Mutations in a nanobody against a Naegleria rhodanese domain-containing protein

A leucine, set in a loop between a lysine and a pair of glycines, is the most distinctive residue of this site on a rhodanese domain-containing protein from Naegleria. Around it lie further loops and helices bearing both positive and negative charges. The binder is a nanobody (VHH) of 116 residues. All structures and changes in binding described here come from computation, not from experiment.

Target sequence: MAKLITKQELSSLLQTNPSHVVLLDVREPSEYTSSDLPAIHSSAHNIPINTLKEAFHLNDTEFKNKYGFEKPKPTDSIVCYCKLGGRAQKATDTLAELGYENVRCFKGSASEWWSN

Starting nanobody: QVQLVESGGGLVQPGGRLRLSCAASGFTDNNYITQWYRQSPGTERELVAAISPDGRVTDYGDSVKGRFTISRDNAKTTVYLEMNSLKPEDTATYYCSAVRGKTDYWGRGTQVTVSS

Predicted structure:
């Protein structure tokens, strides 16, 4: 069971220490680049849910070349989000199975982030 | 205490239609995401559809896009799943889930069987 993080907690983290969390947007690229529900923060990296497991089997060099950021270490703080939480839950469960210890799911995701 | 009660499942022929309902009680307001999941024996639970608290943002699993429609009626505190063009592959127990902050709530499920 992956742990959850609220909008309020995530907003506080991103406001004060955005470099202390790896923020993963697990939506499709067309959603990630869309103006309809934009990425929730400029630090968000896009890895679609259907390729996430394959992505995390890449070595550090291959990962950085493909995705443009450092592959998270198993102890790094990671937050996953998507549109409405379903894909993000699957993402956090997948990373936990791969040995990532500090993965949280922002279940409200982009829809909650941009809601009033 | 929060309760979610699914209804509307049953036996239907391929090509048929069903409407599932998820009636919620015990919430103090409508500020929660609702999701439909399904699971067949021997398989992992899969996301079917999700809907934002105000009903304006929806998401669907790839296998049901174009056939299923999620909606909500906040006056009745009920979320619906309209299922059209049903296939034997849609046979499963369907569960609704509500997400509020760090808490997931789950119903007991309703069986949908698509068979000639």

Residues are numbered sequentially along each chain, not by an antibody scheme. In the starting model, binder residues Ile33, Ala50 and Val57 gather around the target's Leu84, and binder Gln35 forms a hydrogen bond to its backbone. Salt bridges join binder Asp59, Lys102 and Asp104 to target Arg87, Glu9 and Lys107, respectively. Each mutant is made from, and compared with, the working design, meaning the best design up to that point.

The first mutant combines Ala50 to Val in CDR2 with Gly101 to Leu in CDR3, and is predicted to weaken binding greatly. In the working design, Ala50 rests against the target's Leu84, while Gly101 only grazes target Leu4 and Thr6. The mutant yields no reliable model of the complex, so its contacts are unknown. Both mutations add bulk, and this pair alone cannot show which is responsible. Neither is kept.

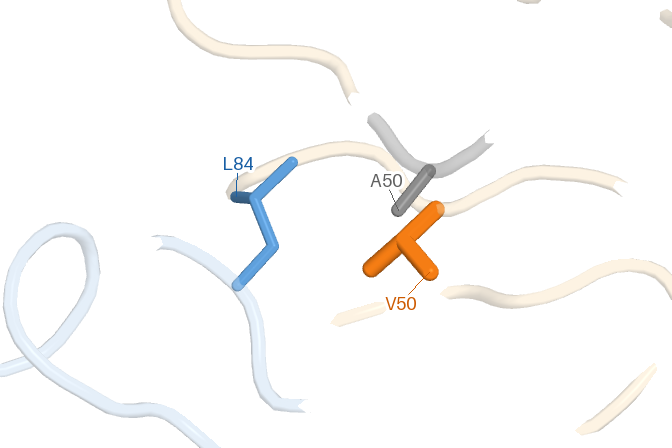
Binder Ala50 to Val beside target Leu84, with the old side chain in gray, the new one in orange and target residues in blue, as in all the close-ups. Each close-up shows one of several predicted models, with close polar atoms joined by dashes; the discussion ignores those that don't recur across predictions.

Ala50 to Val is next made on its own, and the predicted weakening is again large. The contact that alanine makes with the target's Leu84 gives way to an uncertain placement of the whole binder. This mutation is therefore enough to account for the previous result, and the effect of Leu101 remains unknown. Valine is hydrophobic like alanine, so the likely problem is a lack of room for its two extra methyl groups. Ala50 stays.

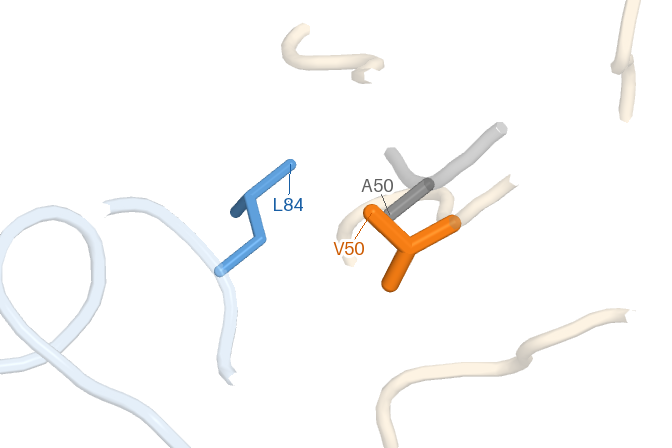
Binder Ala50 to Val as a single mutation, with target Leu84.

Arg100 to Gln, in CDR3, is predicted to strengthen binding. Neither side chain makes a lasting contact with the target. Elsewhere, binder Asp59 no longer sits close to the like charge of target Glu31. Relief of that repulsion may help, as may removing a positive charge from a loop that faces the target's Lys107, but no direct contact explains the gain. Gln100 enters the working design.

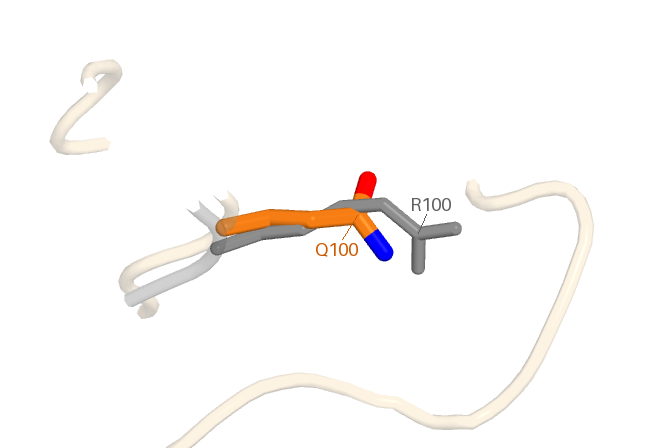
Binder Arg100 to Gln, with no target residue near enough to be drawn.

With Asp104 to Asn, also in CDR3, predicted binding is essentially unchanged. The aspartate forms a salt bridge with the target's Lys107, whereas the neutral asparagine only brushes Lys107 and Gln89. The bridge thus seems to contribute little, perhaps because pairing the charges scarcely repays the cost of taking them out of water. The working design retains Asp104.

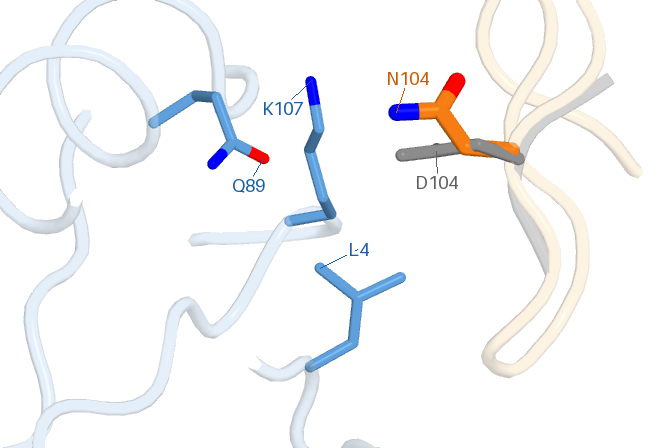
Binder Asp104 to Asn, with target Leu4, Gln89 and Lys107.

Changing Ile33 to Arg in CDR1 is predicted to weaken binding severely. Isoleucine lies against the target's Leu84 and Gly108, and with arginine no dependable bound arrangement emerges. A compact, branched hydrocarbon suits a surface made of a leucine side chain and glycine backbone. Arginine probably gives up that fit while bringing a charge into a nonpolar contact. The mutation is discarded.

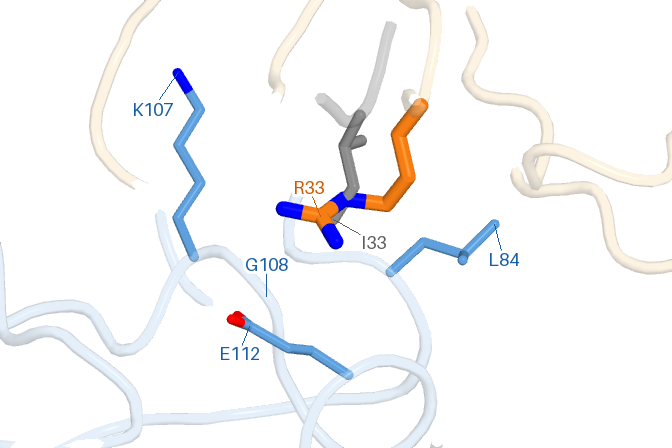
Binder Ile33 to Arg, with target Leu84, Lys107, Gly108 and Glu112.

A CDR2 mutant carrying Ile51 to Ser and Thr58 to Ala also shows a large predicted loss of binding. Beforehand, Ile51 has only marginal contact with the target's Leu84, and Thr58 uses its backbone to hydrogen-bond with target Lys83. Afterward, the binder cannot be placed with confidence. Alanine could in principle make the same backbone bond, and residue 51 usually points into a nanobody's core, so a loss of support for CDR2 is plausible. The two effects are not separated, and both mutations are dropped.

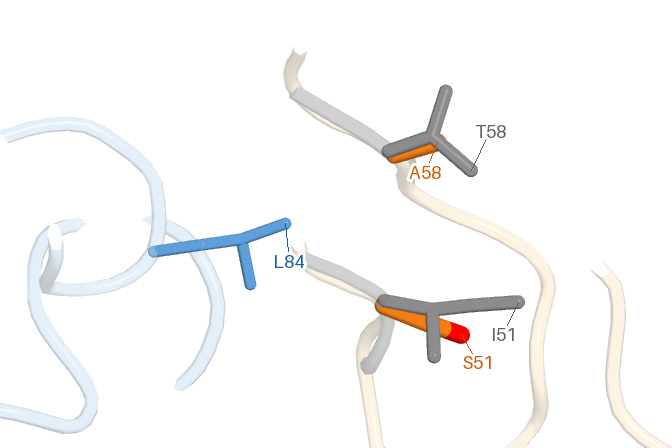
Binder Thr58 to Ala and Ile51 to Ser, with target Leu84.

Replacing Val57 with Tyr in CDR2 strengthens predicted binding. Valine touches the target's Lys83, Leu84 and Ser111. Tyrosine gives up Ser111 but keeps Lys83 and Leu84, extends to Asp36 and Leu37, and forms a hydrogen bond with Asp36. Elsewhere, binder Arg56 gains a salt bridge to target Asp36 and framework Asp62 gains a hydrogen bond to target Asn50, while binder Asp59 no longer leans on Lys83. Tyrosine appears well matched to this mixed surface, offering a ring to the nonpolar side chains and a hydroxyl to the carboxylate. Tyr57 is carried forward.

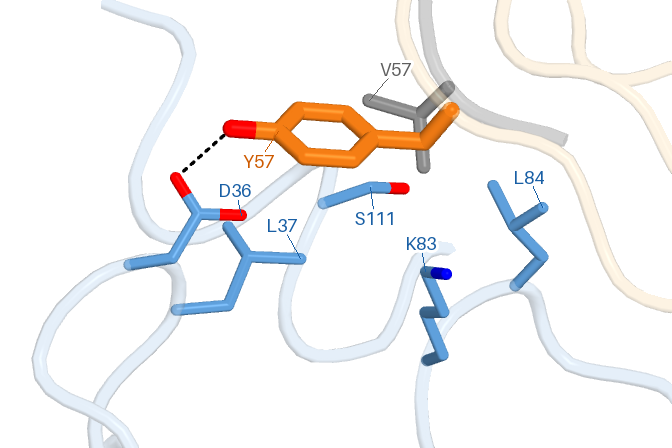
Binder Val57 to Tyr, with target Asp36, Leu37, Lys83, Leu84 and Ser111.

Asp104 to Asn, repeated now that Tyr57 is present, again makes no appreciable difference to predicted binding. The salt bridge with the target's Lys107 is replaced by glancing contacts with Lys107 and Leu4. The same result in two backgrounds supports the inference that this position does not need a negative charge. Asn104 is not adopted.

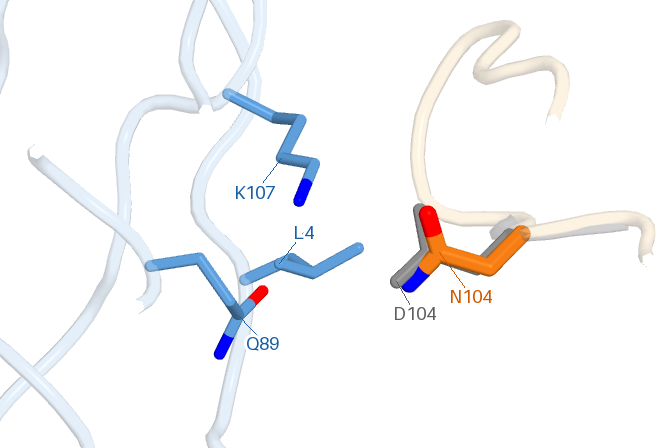
Binder Asp104 to Asn in the Tyr57 background, with target Leu4, Gln89 and Lys107.

Tyr57 to Arg is predicted to weaken binding sharply. Arginine makes a salt bridge with the target's Asp36 and still touches Leu37, but it loses the tyrosine's contacts with Lys83 and Leu84. Binder Arg56 also loses its own bridge to Asp36, and binder Lys102 parts from target Leu4. The new charge pair apparently just displaces an existing one, at the cost of covering Leu84, which both valine and tyrosine do. Tyr57 remains.

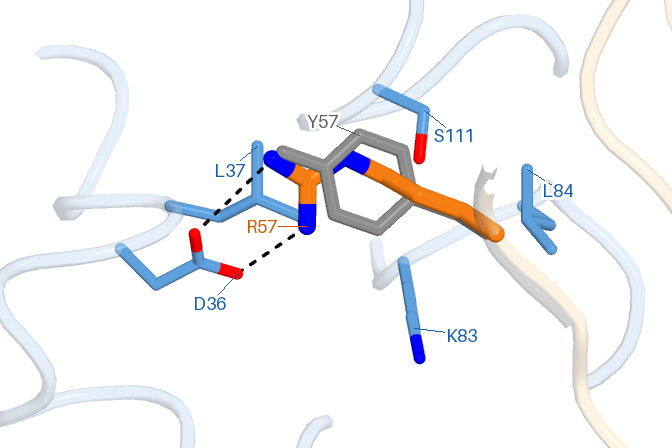
Binder Tyr57 to Arg, with target Asp36, Leu37, Lys83, Leu84 and Ser111.

For Ile33 to Pro, the prediction is much weaker binding. No trustworthy complex is obtained, so nothing can be seen to replace the isoleucine's contacts with target Leu84 and Gly108. Proline is uncharged, but it has less reach, restricts the backbone and lacks an amide hydrogen. Taken with the arginine mutant, this suggests that the position depends on the shape of isoleucine as well as its nonpolar character. Ile33 is retained.

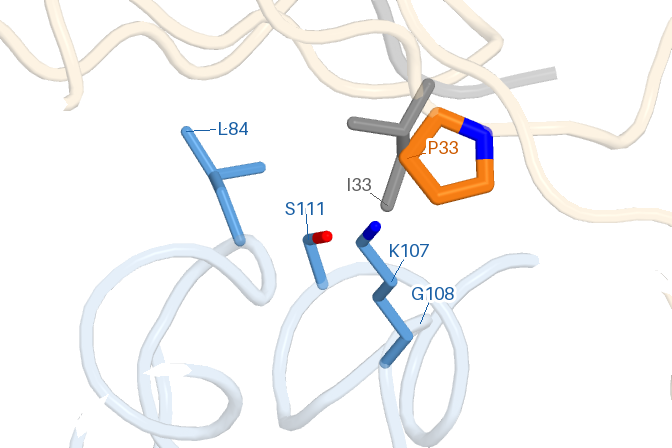
Binder Ile33 to Pro, with target Leu84, Lys107, Gly108 and Ser111.

Together, Ala50 to Met in CDR2 and Val99 to Glu in CDR3 are predicted to weaken binding by a wide margin. Ala50 contacts the target's Leu84 and Val99 its Lys107, but the mutant has no well-defined position on the target. Crowding by methionine would agree with the result for valine at position 50. Glutamate might pair with Lys107 or might spoil a nonpolar contact, and its share of the outcome cannot be judged. Neither mutation is carried forward.

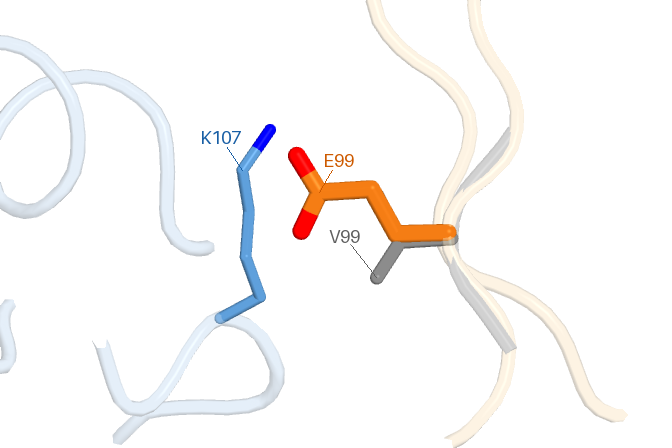
Binder Val99 to Glu, with the mutant laid onto the earlier design's pose and target Lys107 drawn.

The CDR3 pair Val99 to Tyr and Asp104 to Val is predicted to strengthen binding. Tyr99 keeps the valine's contact with the target's Lys107 and also reaches Gly108. Val104 exchanges the salt bridge to Lys107 for a nonpolar contact with the same residue. Lysine has a long hydrocarbon stem and glycine leaves its backbone exposed, so both can accommodate hydrophobic partners. This reading fits the earlier indifference to Asn104, although the gain cannot be assigned to either mutation alone. Both join the working design.

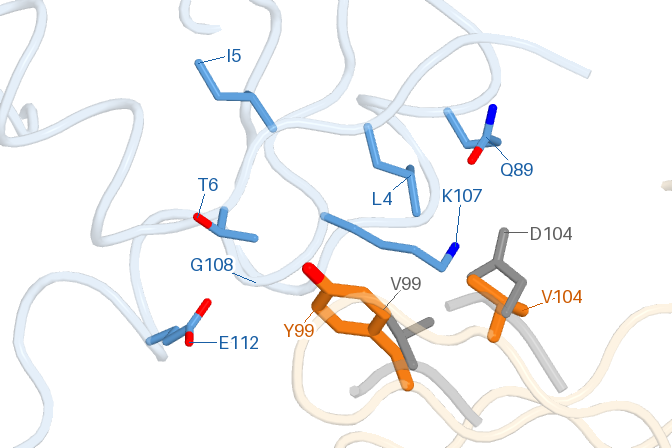
Binder Val99 to Tyr and Asp104 to Val, with target residues including Leu4, Gln89, Lys107 and Gly108.

Ser52 to Ala, in CDR2, leaves predicted binding about where it was. Each side chain makes only slight contact with the target's Leu84. The serine hydroxyl therefore seems unimportant, and either small residue fits. The working design keeps Ser52.

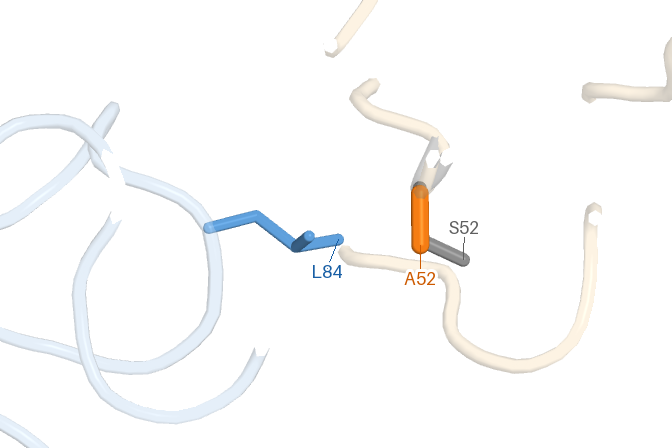
Binder Ser52 to Ala, with target Leu84.

Little change in binding is predicted for Arg56 to Gly, also in CDR2. The salt bridge to the target's Asp36 disappears, and glycine makes no persistent contact in its place. That bridge is probably peripheral, so its loss is unlikely to be the main reason for the earlier result with Arg57. Arg56 is left in place.

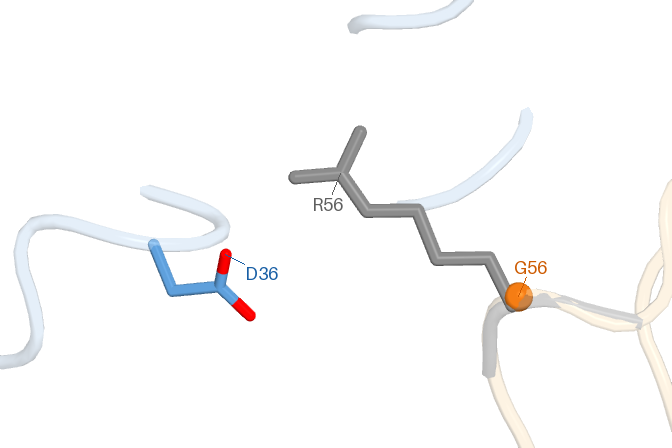
Binder Arg56 to Gly, with target Asp36.

Combining Asp59 to Glu in CDR2 with Tyr99 to Gln in CDR3 greatly weakens predicted binding. Glu59 preserves the salt bridge with the target's Arg87, and Gln99 still touches Lys107 but no longer Gly108. Elsewhere, binder Tyr57 loses both its hydrogen bond and its close fit with target Asp36, and binder Asp62 loses its hydrogen bond to target Asn50. The longer acid may shift the binder to maintain its bridge, or glutamine may be a poor substitute for the aromatic ring. The two possibilities cannot be distinguished, and the mutant is set aside.

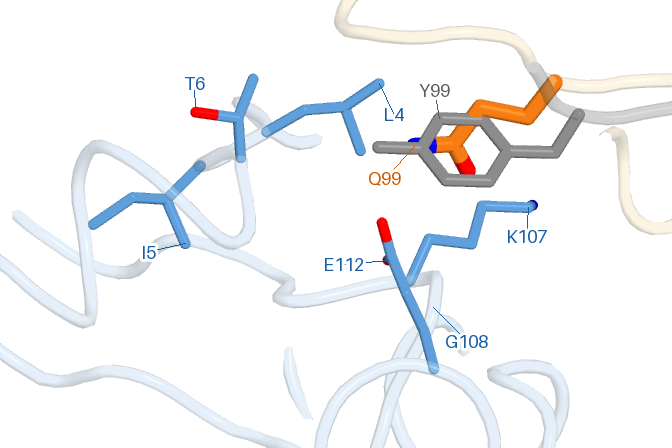
Binder Tyr99 to Gln, with target residues including Leu4, Thr6, Lys107 and Gly108.

Asp59 to Ala is predicted to weaken binding drastically. Alanine cannot form the aspartate's salt bridge with the target's Arg87, and the mutant gives no credible bound structure. Unlike the bridges from binder positions 56 and 104, this one appears to anchor the complex, possibly because Arg87 lies close to the central Leu84. Asp59 stays.

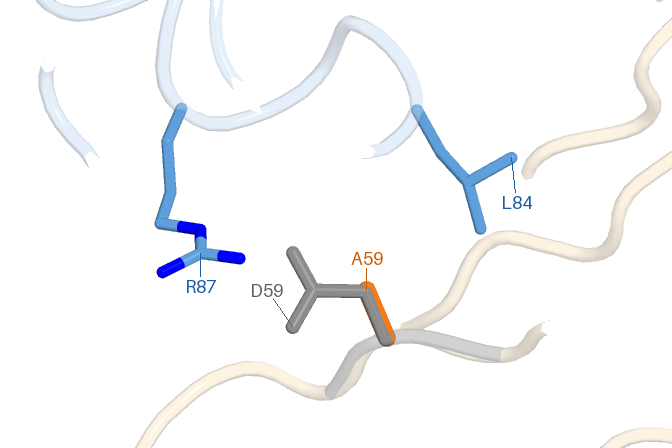
Binder Asp59 to Ala, with the mutant laid onto the earlier design's pose and target Leu84 and Arg87 drawn.

Thr58 to Glu, in CDR2, has no clear effect on predicted binding. Both residues make the same hydrogen bond to the target's Lys83 through their backbone, which probably explains why the side chain can change. This tolerance points toward Ser51 as the cause of the loss in the earlier double mutant, though Ala58 is never tested alone. Thr58 is kept.

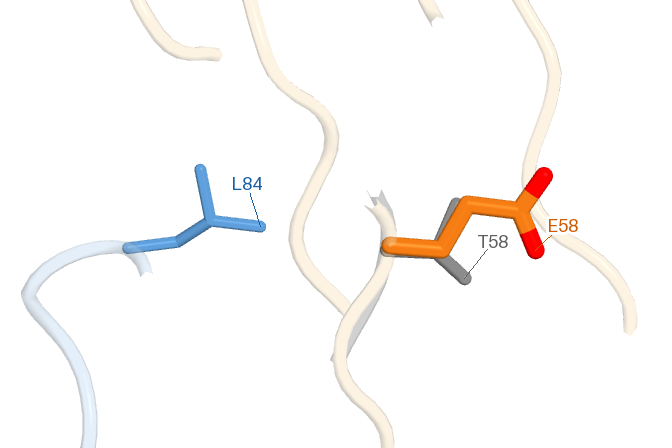
Binder Thr58 to Glu, with target Leu84.

The best design overall carries Val57 to Tyr, Val99 to Tyr, Arg100 to Gln and Asp104 to Val. It is predicted to bind far more strongly than the starting nanobody, and its interface is modelled with confidence.

Final nanobody: QVQLVESGGGLVQPGGRLRLSCAASGFTDNNYITQWYRQSPGTERELVAAISPDGRYTDYGDSVKGRFTISRDNAKTTVYLEMNSLKPEDTATYYCSAYQGKTVYWGRGTQVTVSS

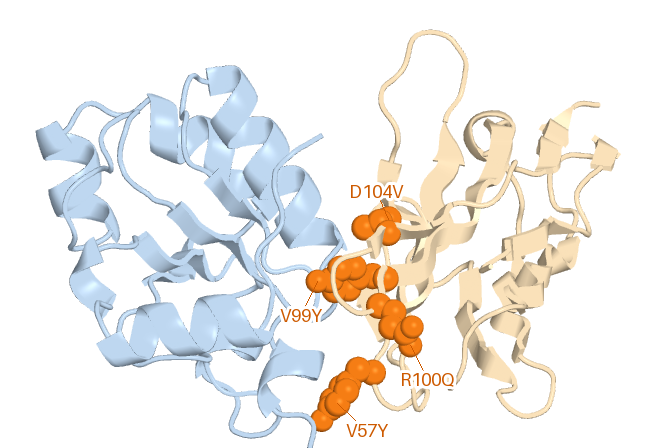
The whole final complex, with the target in pale blue, the binder in pale orange and the side chains that differ from the start as orange spheres.

The predictions favor a binder that fits closely around the target's Leu84, with isoleucine at binder position 33, a side chain as small as alanine at 50, and tyrosine at 57 to extend the contact toward target Asp36 and Leu37. They favor an acid at binder position 59 facing target Arg87, with aspartate the supported choice. Against target Lys107 and Gly108 they prefer binder Tyr99 and Val104, taken as a pair, and at position 100 they prefer glutamine to arginine for reasons that remain unclear. In the final model, binder Gln35 also bonds to the Leu84 backbone and to Lys107, Leu47 lies against target Gly86, Asp62 bonds to target Asn50, and Lys102 pairs with target Glu9, while binder Glu44 sits near the like charge of target Glu97. None of these positions is varied, so their importance is untested.

Binder positions 52, 56 and 58 tolerate the single mutations tried, and the salt bridges from 56 and 104 appear dispensable. The predictions argue against extra bulk at 50, arginine or proline at 33, arginine at 57 and removal of the acid at 59, and less certainly against a small polar residue at 51. Apart from the pairing with Arg87, they generally favor well-fitted nonpolar and aromatic contacts over additional charge pairs.